Target, bacteriohemerythrin from Eubacteriales: MLWDKTLETGIESIDAQHKELFRRIDLLTDQKNEKRTYEMLEFLEEYVRIHFNDEQALHQKSKYPKAAAHKSYHDAYVDIIKKLKERLKSDGDTLLVKMEVNKTVFGWLKDHILVHDKEFSRYYRSQK

Starting nanobody, numbered sequentially along its chain: EVQLVESGGGLVQAGGSLRLSCVASGITFISKWMAWYRQPPGNERDWVATILSRFIDYADSVKGRFTVSRDNAKNTLYLQMNSLEPEDTATYYCWDFSRGIWGQGTLVTVSS

This is the structural model for those sequences.
Amino acid sequence: MLWDKTLETGIESIDAQHKELFRRIDLLTDQKNEKRTYEMLEFLEEYVRIHFNDEQALHQKSKYPKAAAHKSYHDAYVDIIKKLKERLKSDGDTLLVKMEVNKTVFGWLKDHILVHDKEFSRYYRSQK
Amino acid sequence: EVQLVESGGGLVQAGGSLRLSCVASGITFISKWMAWYRQPPGNERDWVATILSRFIDYADSVKGRFTVSRDNAKNTLYLQMNSLEPEDTATYYCWDFSRGIWGQGTLVTVSS
């Protein structure tokens, strides 16, 4: 189970998007007999384009001082997903590729939320 | 100010069908990331279905009976509900993930 309450930022729209992301990832890992890594990465790529755009719009609207740094973390993550998709096409859905995806993609998401998204949330809520 | 407005609810007998609509008021458009939820009487709001761009997913309890679709020309999100059961009785809400807003809800009552 990937989602827990410690990941809540306190911003309802962001929390809803994070919950849906982890719910979808859980469904993909629960499917039997399947190499679902490429389908998960396709979903994640579409998700992060929309999700990061929404977060960055909120950063701009609230004049978040670290918006540029936060965007650079988002851009790096999109690049990681793109490179993993390319590697899957060349190497196939091997056990090593699956372990790399789980470690790099999912670990990054939790760390990003716990550190950077929560930092933004504290800033955003202090503006009120 | 953007508001989501659901319509199409009503009383229907078990085995029947309804189509719910959700439109955005004002000059905005339905986002690529929307969901349907429902709140049965006296209970918490339950997830029904999500659409994220071309990716659609359903709660197990509604798979094969409910269908989400989008008409971008009409700026409308739809929920087609077939083979309705009394357990489907609830107020149905659309949710916009990008804007973080709920619709007002539309009541569906399924009689046995």

None of these binders has been made or assayed; all structures and binding effects are predictions.

Binding of the starting nanobody, given W33F, F97L and G100A, is predicted to drop sharply. Binder Trp33 and Phe97 both lie against target Gln17 and Glu20, while Gly100 grazes target Ser13. Smaller side chains may leave this helical surface poorly covered, but the variant cannot be placed reliably. The starting sequence remains the working design, on which edits are made and against which they are judged.

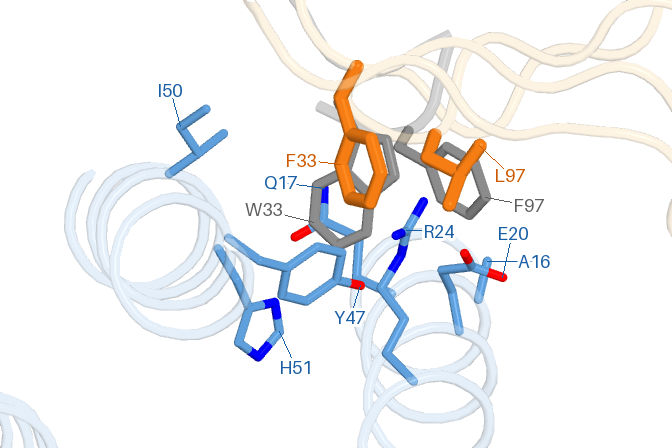
W33F and F97L beside target Gln17, Glu20 and Tyr47, with old side chains gray, new ones orange and target residues blue. Here and below, any dashes link polar atoms that lie close in one sampled model; some don't hold up in repeat predictions, and the text doesn't count them.

For the K32Y, W33R, D57F variant, the computed strength of binding shrinks greatly. The edits replace Lys32, which rests on target Ile50, put a charge in place of the Trp33 ring, and remove the carboxylate that pairs with target Arg23 and Arg24. No dependable pose shows which matters most.

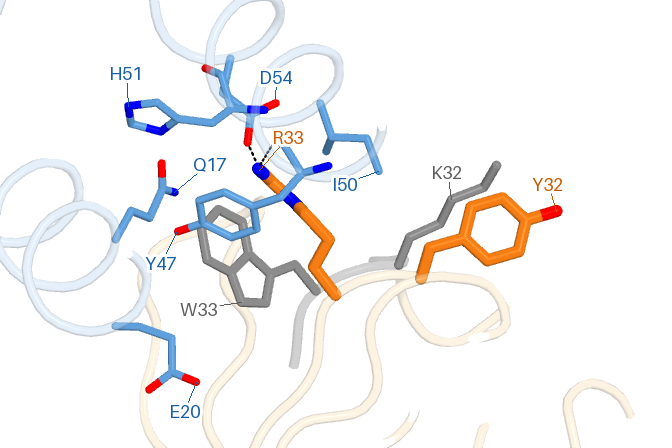
W33R and K32Y near target Glu20, Tyr47 and Ile50.

Were the binder to take on D57T, W95S and F97I, the expected result would be a large loss of binding. Threonine cannot keep the Asp57 salt bridges, and the CDR3 edits strip aromatic rings from target Ala16. Both losses plausibly contribute, although the new contacts are uncertain.

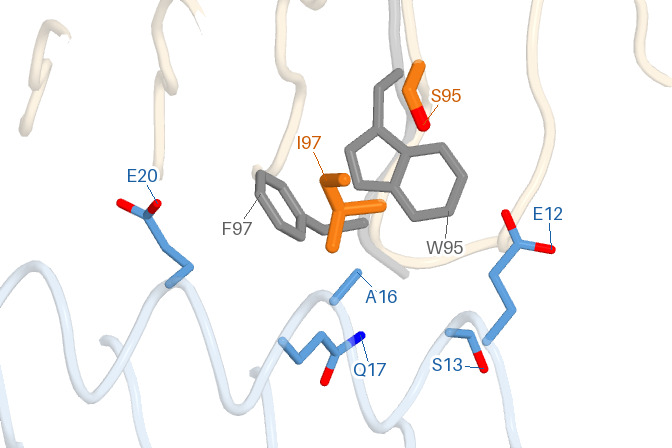
F97I and W95S near target Ala16, Gln17 and Glu20.

Modelled binding, given T50K, D57A and F97W, drops steeply. Binder Thr50 hydrogen-bonds to target Glu20, which Phe97 also touches. Lysine could pair with that acid, but no credible complex emerges, perhaps because the larger residues crowd it while Ala57 forfeits the salt bridges.

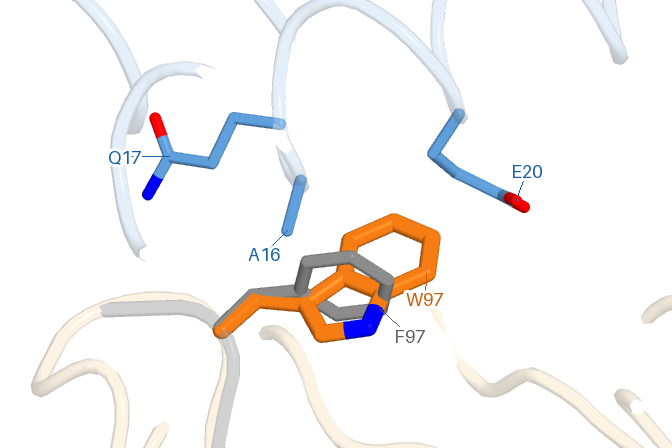
F97W overlaid on the working design's pose, with target Ala16, Gln17 and Glu20.

For the L52Y, S53Y, D57E variant, predicted binding strength shrinks markedly. Binder Leu52 sits against target Glu46, Tyr47 and Ile50, and Ser53 hydrogen-bonds to that glutamate. The tyrosines may be too bulky here, and Glu57 keeps its charge at a longer reach; their placement is unresolved.

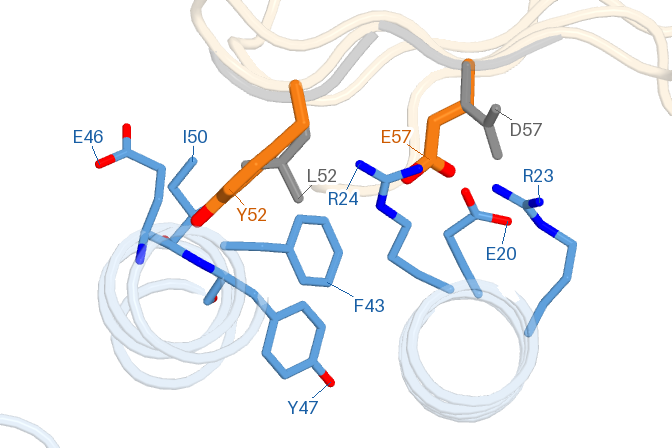
L52Y and D57E overlaid on the working design's pose, with target Arg23, Arg24 and Glu46.

Adopting W33F, D57F and S98N would bring a large predicted loss of binding. The edits shrink the ring against target Tyr47 and His51, remove the acid facing the target arginines, and replace the serine that hydrogen-bonds to target Asp54. The variant has no reliable pose and is set aside like those before it.

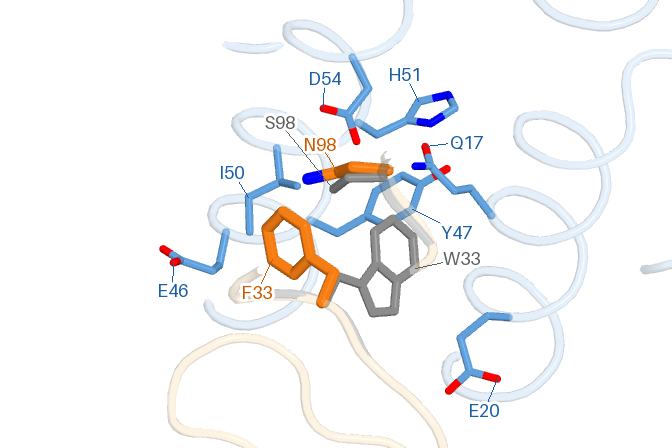
W33F and S98N overlaid on the working design's pose, with target Tyr47, His51 and Asp54.

Binding to the target, given W33I, S53T and F97Y, is predicted to rise sharply. The pose shifts, and Ile33 lies against target Tyr47 and Ile50, covering less than tryptophan did. Binder Tyr97 keeps the backbone hydrogen bond to target Gln17, now reaches target Tyr47, Ile50 and His51, and hydrogen-bonds to the Tyr47 backbone. The smaller residue at 33 plausibly makes room for it. Binder Thr53 retains serine's contacts with target Glu46 and adds a backbone hydrogen bond.

Elsewhere, framework Tyr37 gains hydrogen bonds to target Glu20 and Arg23, while Asp57 loses its salt bridge to that arginine and Leu52 and Phe55 give up some packing. No edit can be credited alone, and all three enter the working design.

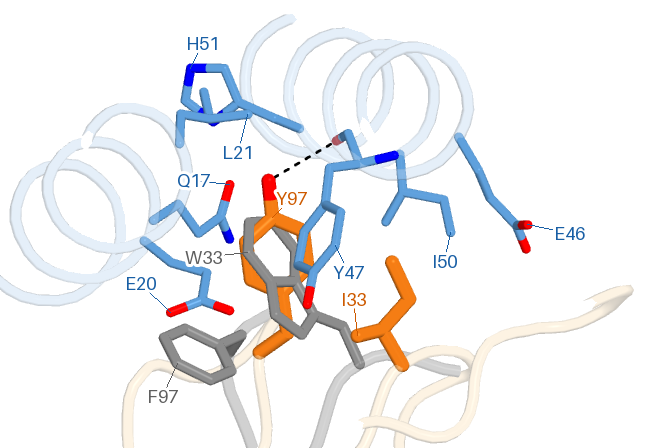
F97Y and W33I among target Gln17, Tyr47, Ile50 and His51.

For the T50H, T53Y, W95Y variant, computed binding strength shrinks greatly. In the new working design, Thr50 and Thr53 hydrogen-bond to target Tyr47 and Glu46 respectively, and Trp95 covers target Ala16 and Glu20. Rings may not fit where the compact threonines sit, though no trustworthy structure confirms this.

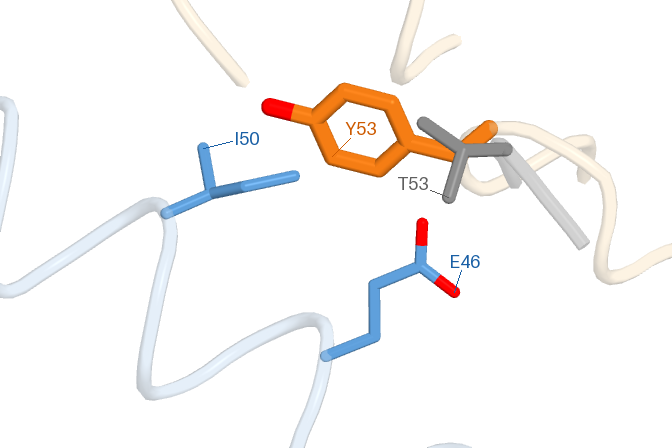
T53Y overlaid on the working design's pose, with target Glu46 and Ile50.

Were the binder to take on K32I, L52W and R54K, a large loss of binding would be expected. Binder Lys32 leans on target Ile50 and Leu52 on target Glu46 and Tyr47, whereas Arg54 only brushes the surface. The new geometry is uncertain, but tryptophan may overfill position 52, as suspected for tyrosine.

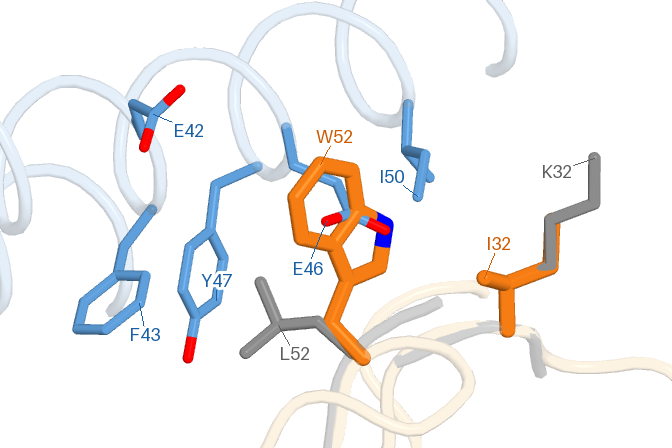
L52W and K32I overlaid on the working design's pose, with target Glu46, Tyr47 and Ile50.

Predicted binding, given F55W, D57N and G100P, drops steeply. Binder Asp57 now pairs with target Arg24 and Arg36, salt bridges that neutral asparagine cannot form. Tryptophan enlarges the ring facing target Glu42 and Phe43, and proline may distort CDR3. No pose is firm enough to separate these effects.

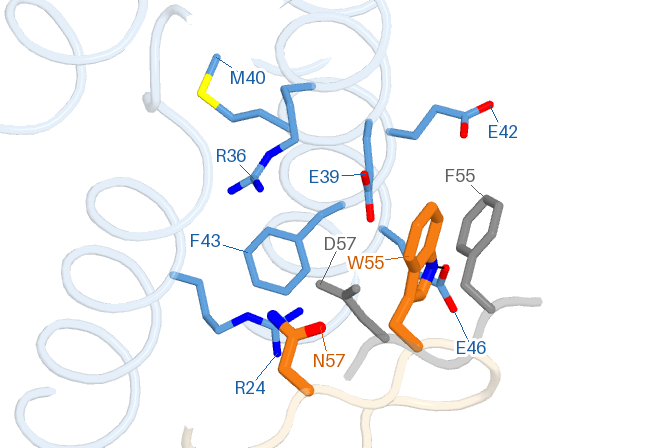
F55W and D57N near target Arg24, Arg36 and Phe43.

For the L52P, T53S, D57S variant, modelled binding strength shrinks severely. Proline may bend the CDR2 loop beside target Glu46, while the serines remove a methyl group there and the charge facing the target arginines. The variant finds no convincing position on the target.

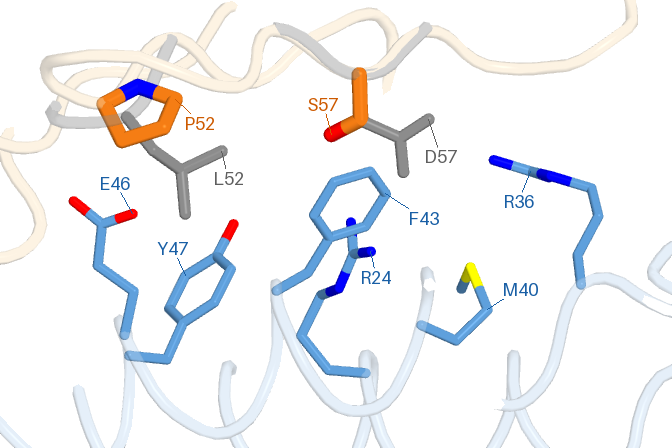
D57S and L52P overlaid on the working design's pose, with target Arg24, Arg36 and Glu46.

Taking on I33Y, T53N and Y97W would cause a large computed loss of binding. Binder Ile33 and Tyr97 share the surface of target Tyr47 and Ile50, so enlarging both may crowd it. The Tyr97 hydroxyl and the threonine on target Glu46 also go, and the resulting contacts are unclear.

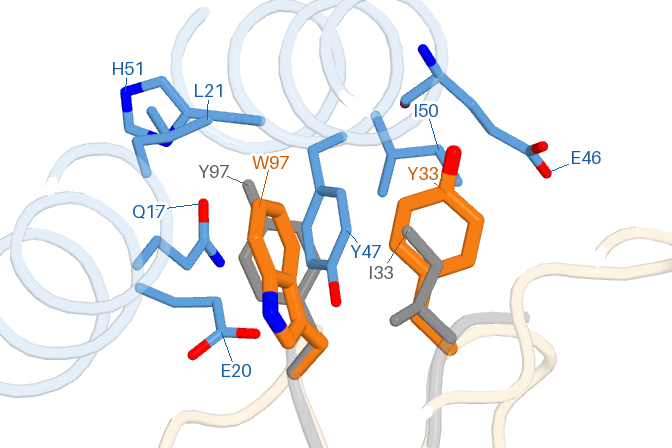
Y97W and I33Y overlaid on the working design's pose, with target Tyr47, Ile50 and His51.

Binding, given F55Y, W95F and S98D, is predicted to drop sharply. Binder Ser98 hydrogen-bonds to target Asp54, which an aspartate would probably repel. With no secure pose, the altered rings facing target Phe43 and Ala16 cannot be ruled out as causes.

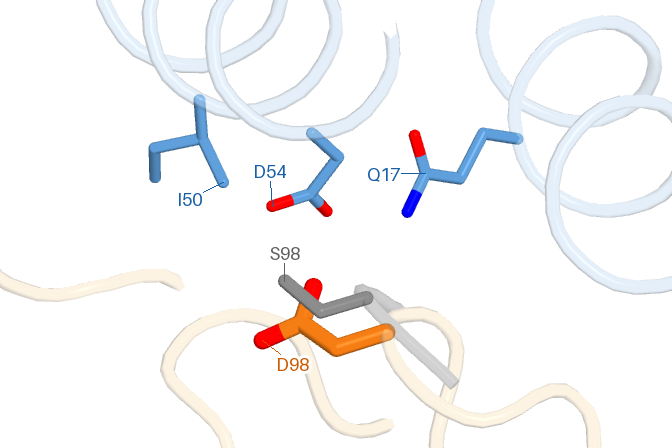
S98D near target Gln17, Ile50 and Asp54.

For the F29S, I30L, I56T variant, the predicted strength of binding grows. None of the original residues touches the target consistently, and of the new ones only Thr56 grazes it, at Phe43. Binder Tyr37 even loses its packing against target Arg23, so the contacts do not explain the gain. All three edits join the working design.

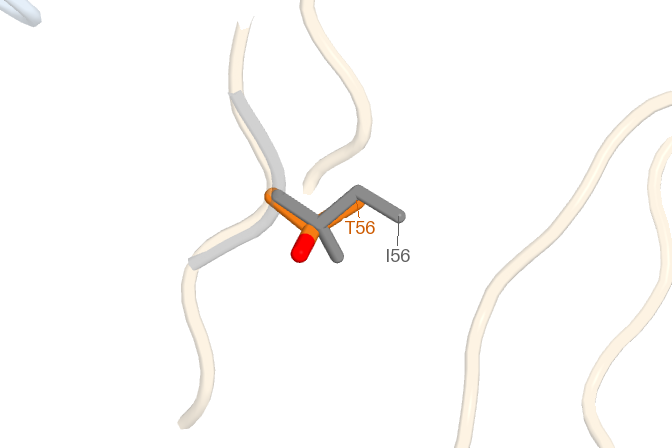
I56T, with no target residue near enough to draw.

Were the binder to take on K32L, F55M and Y97F, the modelled result would be a large loss of binding. Leu32 still meets target Ile50, and Met55 keeps target Phe43 while trading Glu42 for Glu46. Phe97 packs much as tyrosine does but cannot hydrogen-bond to the backbone of target Tyr47, and the unedited Thr53 lets go of target Glu46. These polar losses may outweigh the retained packing.

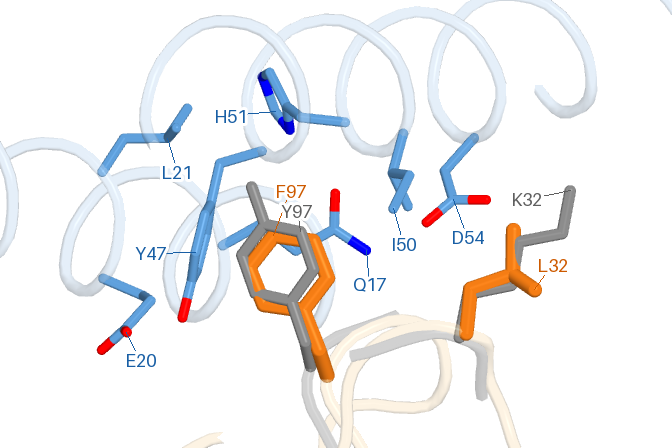
Y97F and K32L near target Gln17, Tyr47 and Ile50.

Computed binding, given T53A, F55H and D57W, drops steeply. Alanine lacks the hydroxyl that engages target Glu46, histidine offers target Phe43 a more polar ring, and tryptophan cannot form salt bridges. CDR2 probably loses its hold, though the complex cannot be modelled with confidence.

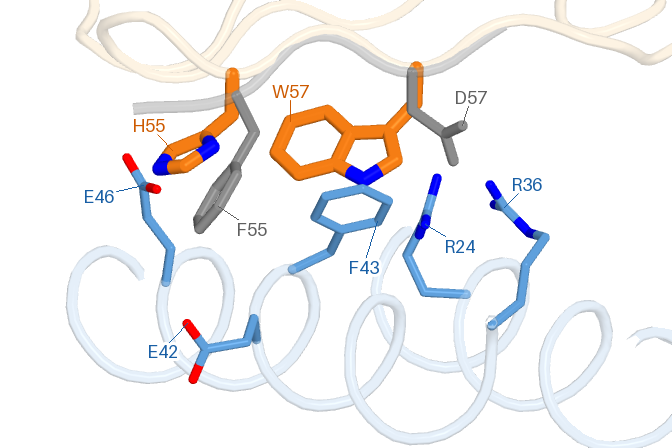
D57W and F55H overlaid on the working design's pose, with target Arg24, Arg36 and Phe43.

For the I33W, T53S, G100A variant, expected binding strength shrinks greatly. Trp33 returns to target Gln17 and Glu20, Ser53 lacks the backbone hydrogen bond to target Glu46, and Ala100 meets target Ser13. The pose shifts, and binder Tyr37 loses its hydrogen bonds. Since Tyr97 is still present, it appears insufficient without suitable neighbors.

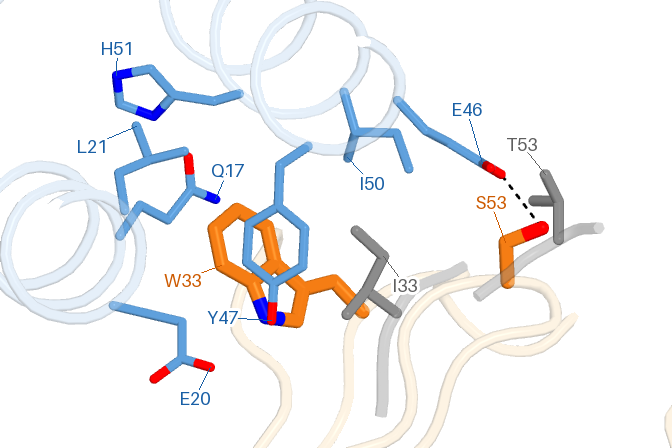
I33W and T53S near target Gln17, Glu20, Glu46 and Tyr47.

Adopting R54A, Y97D and R99K would bring a large predicted loss of binding. Ala54 gains a backbone hydrogen bond to target Glu46, and Lys99, like arginine, only skims target Ser13. Asp97 hydrogen-bonds to target Gln17 and Tyr47 but gives up the ring's broad packing, probably the greater cost. Binder Tyr37 again loses its hydrogen bonds, and framework Trp47 leaves target Leu27. The edits are not kept.

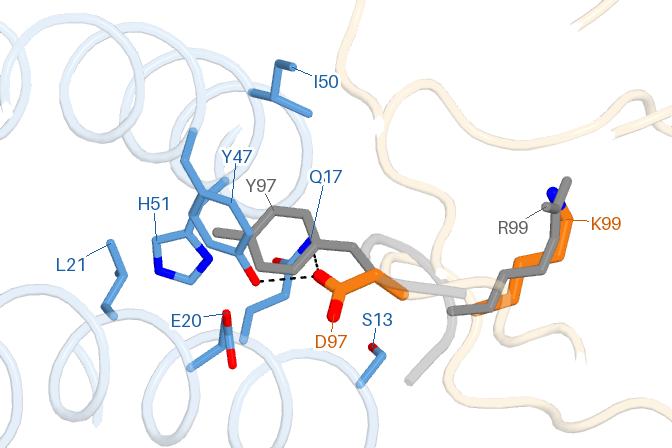
Y97D and R99K near target Ser13, Gln17 and Tyr47.

The best design overall carries F29S, I30L, W33I, S53T, I56T and F97Y, and is predicted to bind far better than the start, with a confidently modelled interface.

Final nanobody: EVQLVESGGGLVQAGGSLRLSCVASGITSLSKIMAWYRQPPGNERDWVATILTRFTDYADSVKGRFTVSRDNAKNTLYLQMNSLEPEDTATYYCWDYSRGIWGQGTLVTVSS

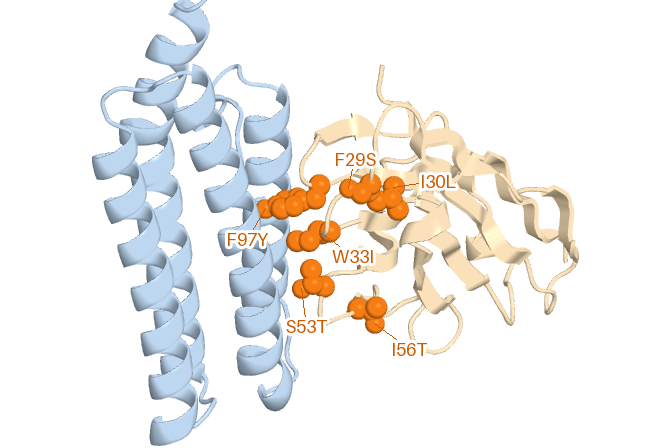
The final complex, with the target pale blue, the binder pale orange and side chains that differ from the start as orange spheres.

The predictions favor a binder that covers target Tyr47 and Ile50 with a compact hydrophobic residue at 33 and a tyrosine at 97, whose ring packs broadly while its hydroxyl bonds to the target backbone. In CDR2 they favor Leu52 and Thr53 against target Glu46, Phe55 against target Phe43, and Asp57 paired with target Arg24 and Arg36. The small hydroxyl-bearing Thr50 and Ser98 suit target Tyr47 and Asp54, while the binder's aromatic Tyr37, Trp47 and Trp95 engage the target helix from Ala16 to Leu27.

The predictions disfavor bulky residues at binder positions 33, 50, 52 and 53, loss of the ring or hydroxyl at 97, an acid at 98, and every replacement tried for Asp57. Because the edits always come in groups, each of these preferences is an inference.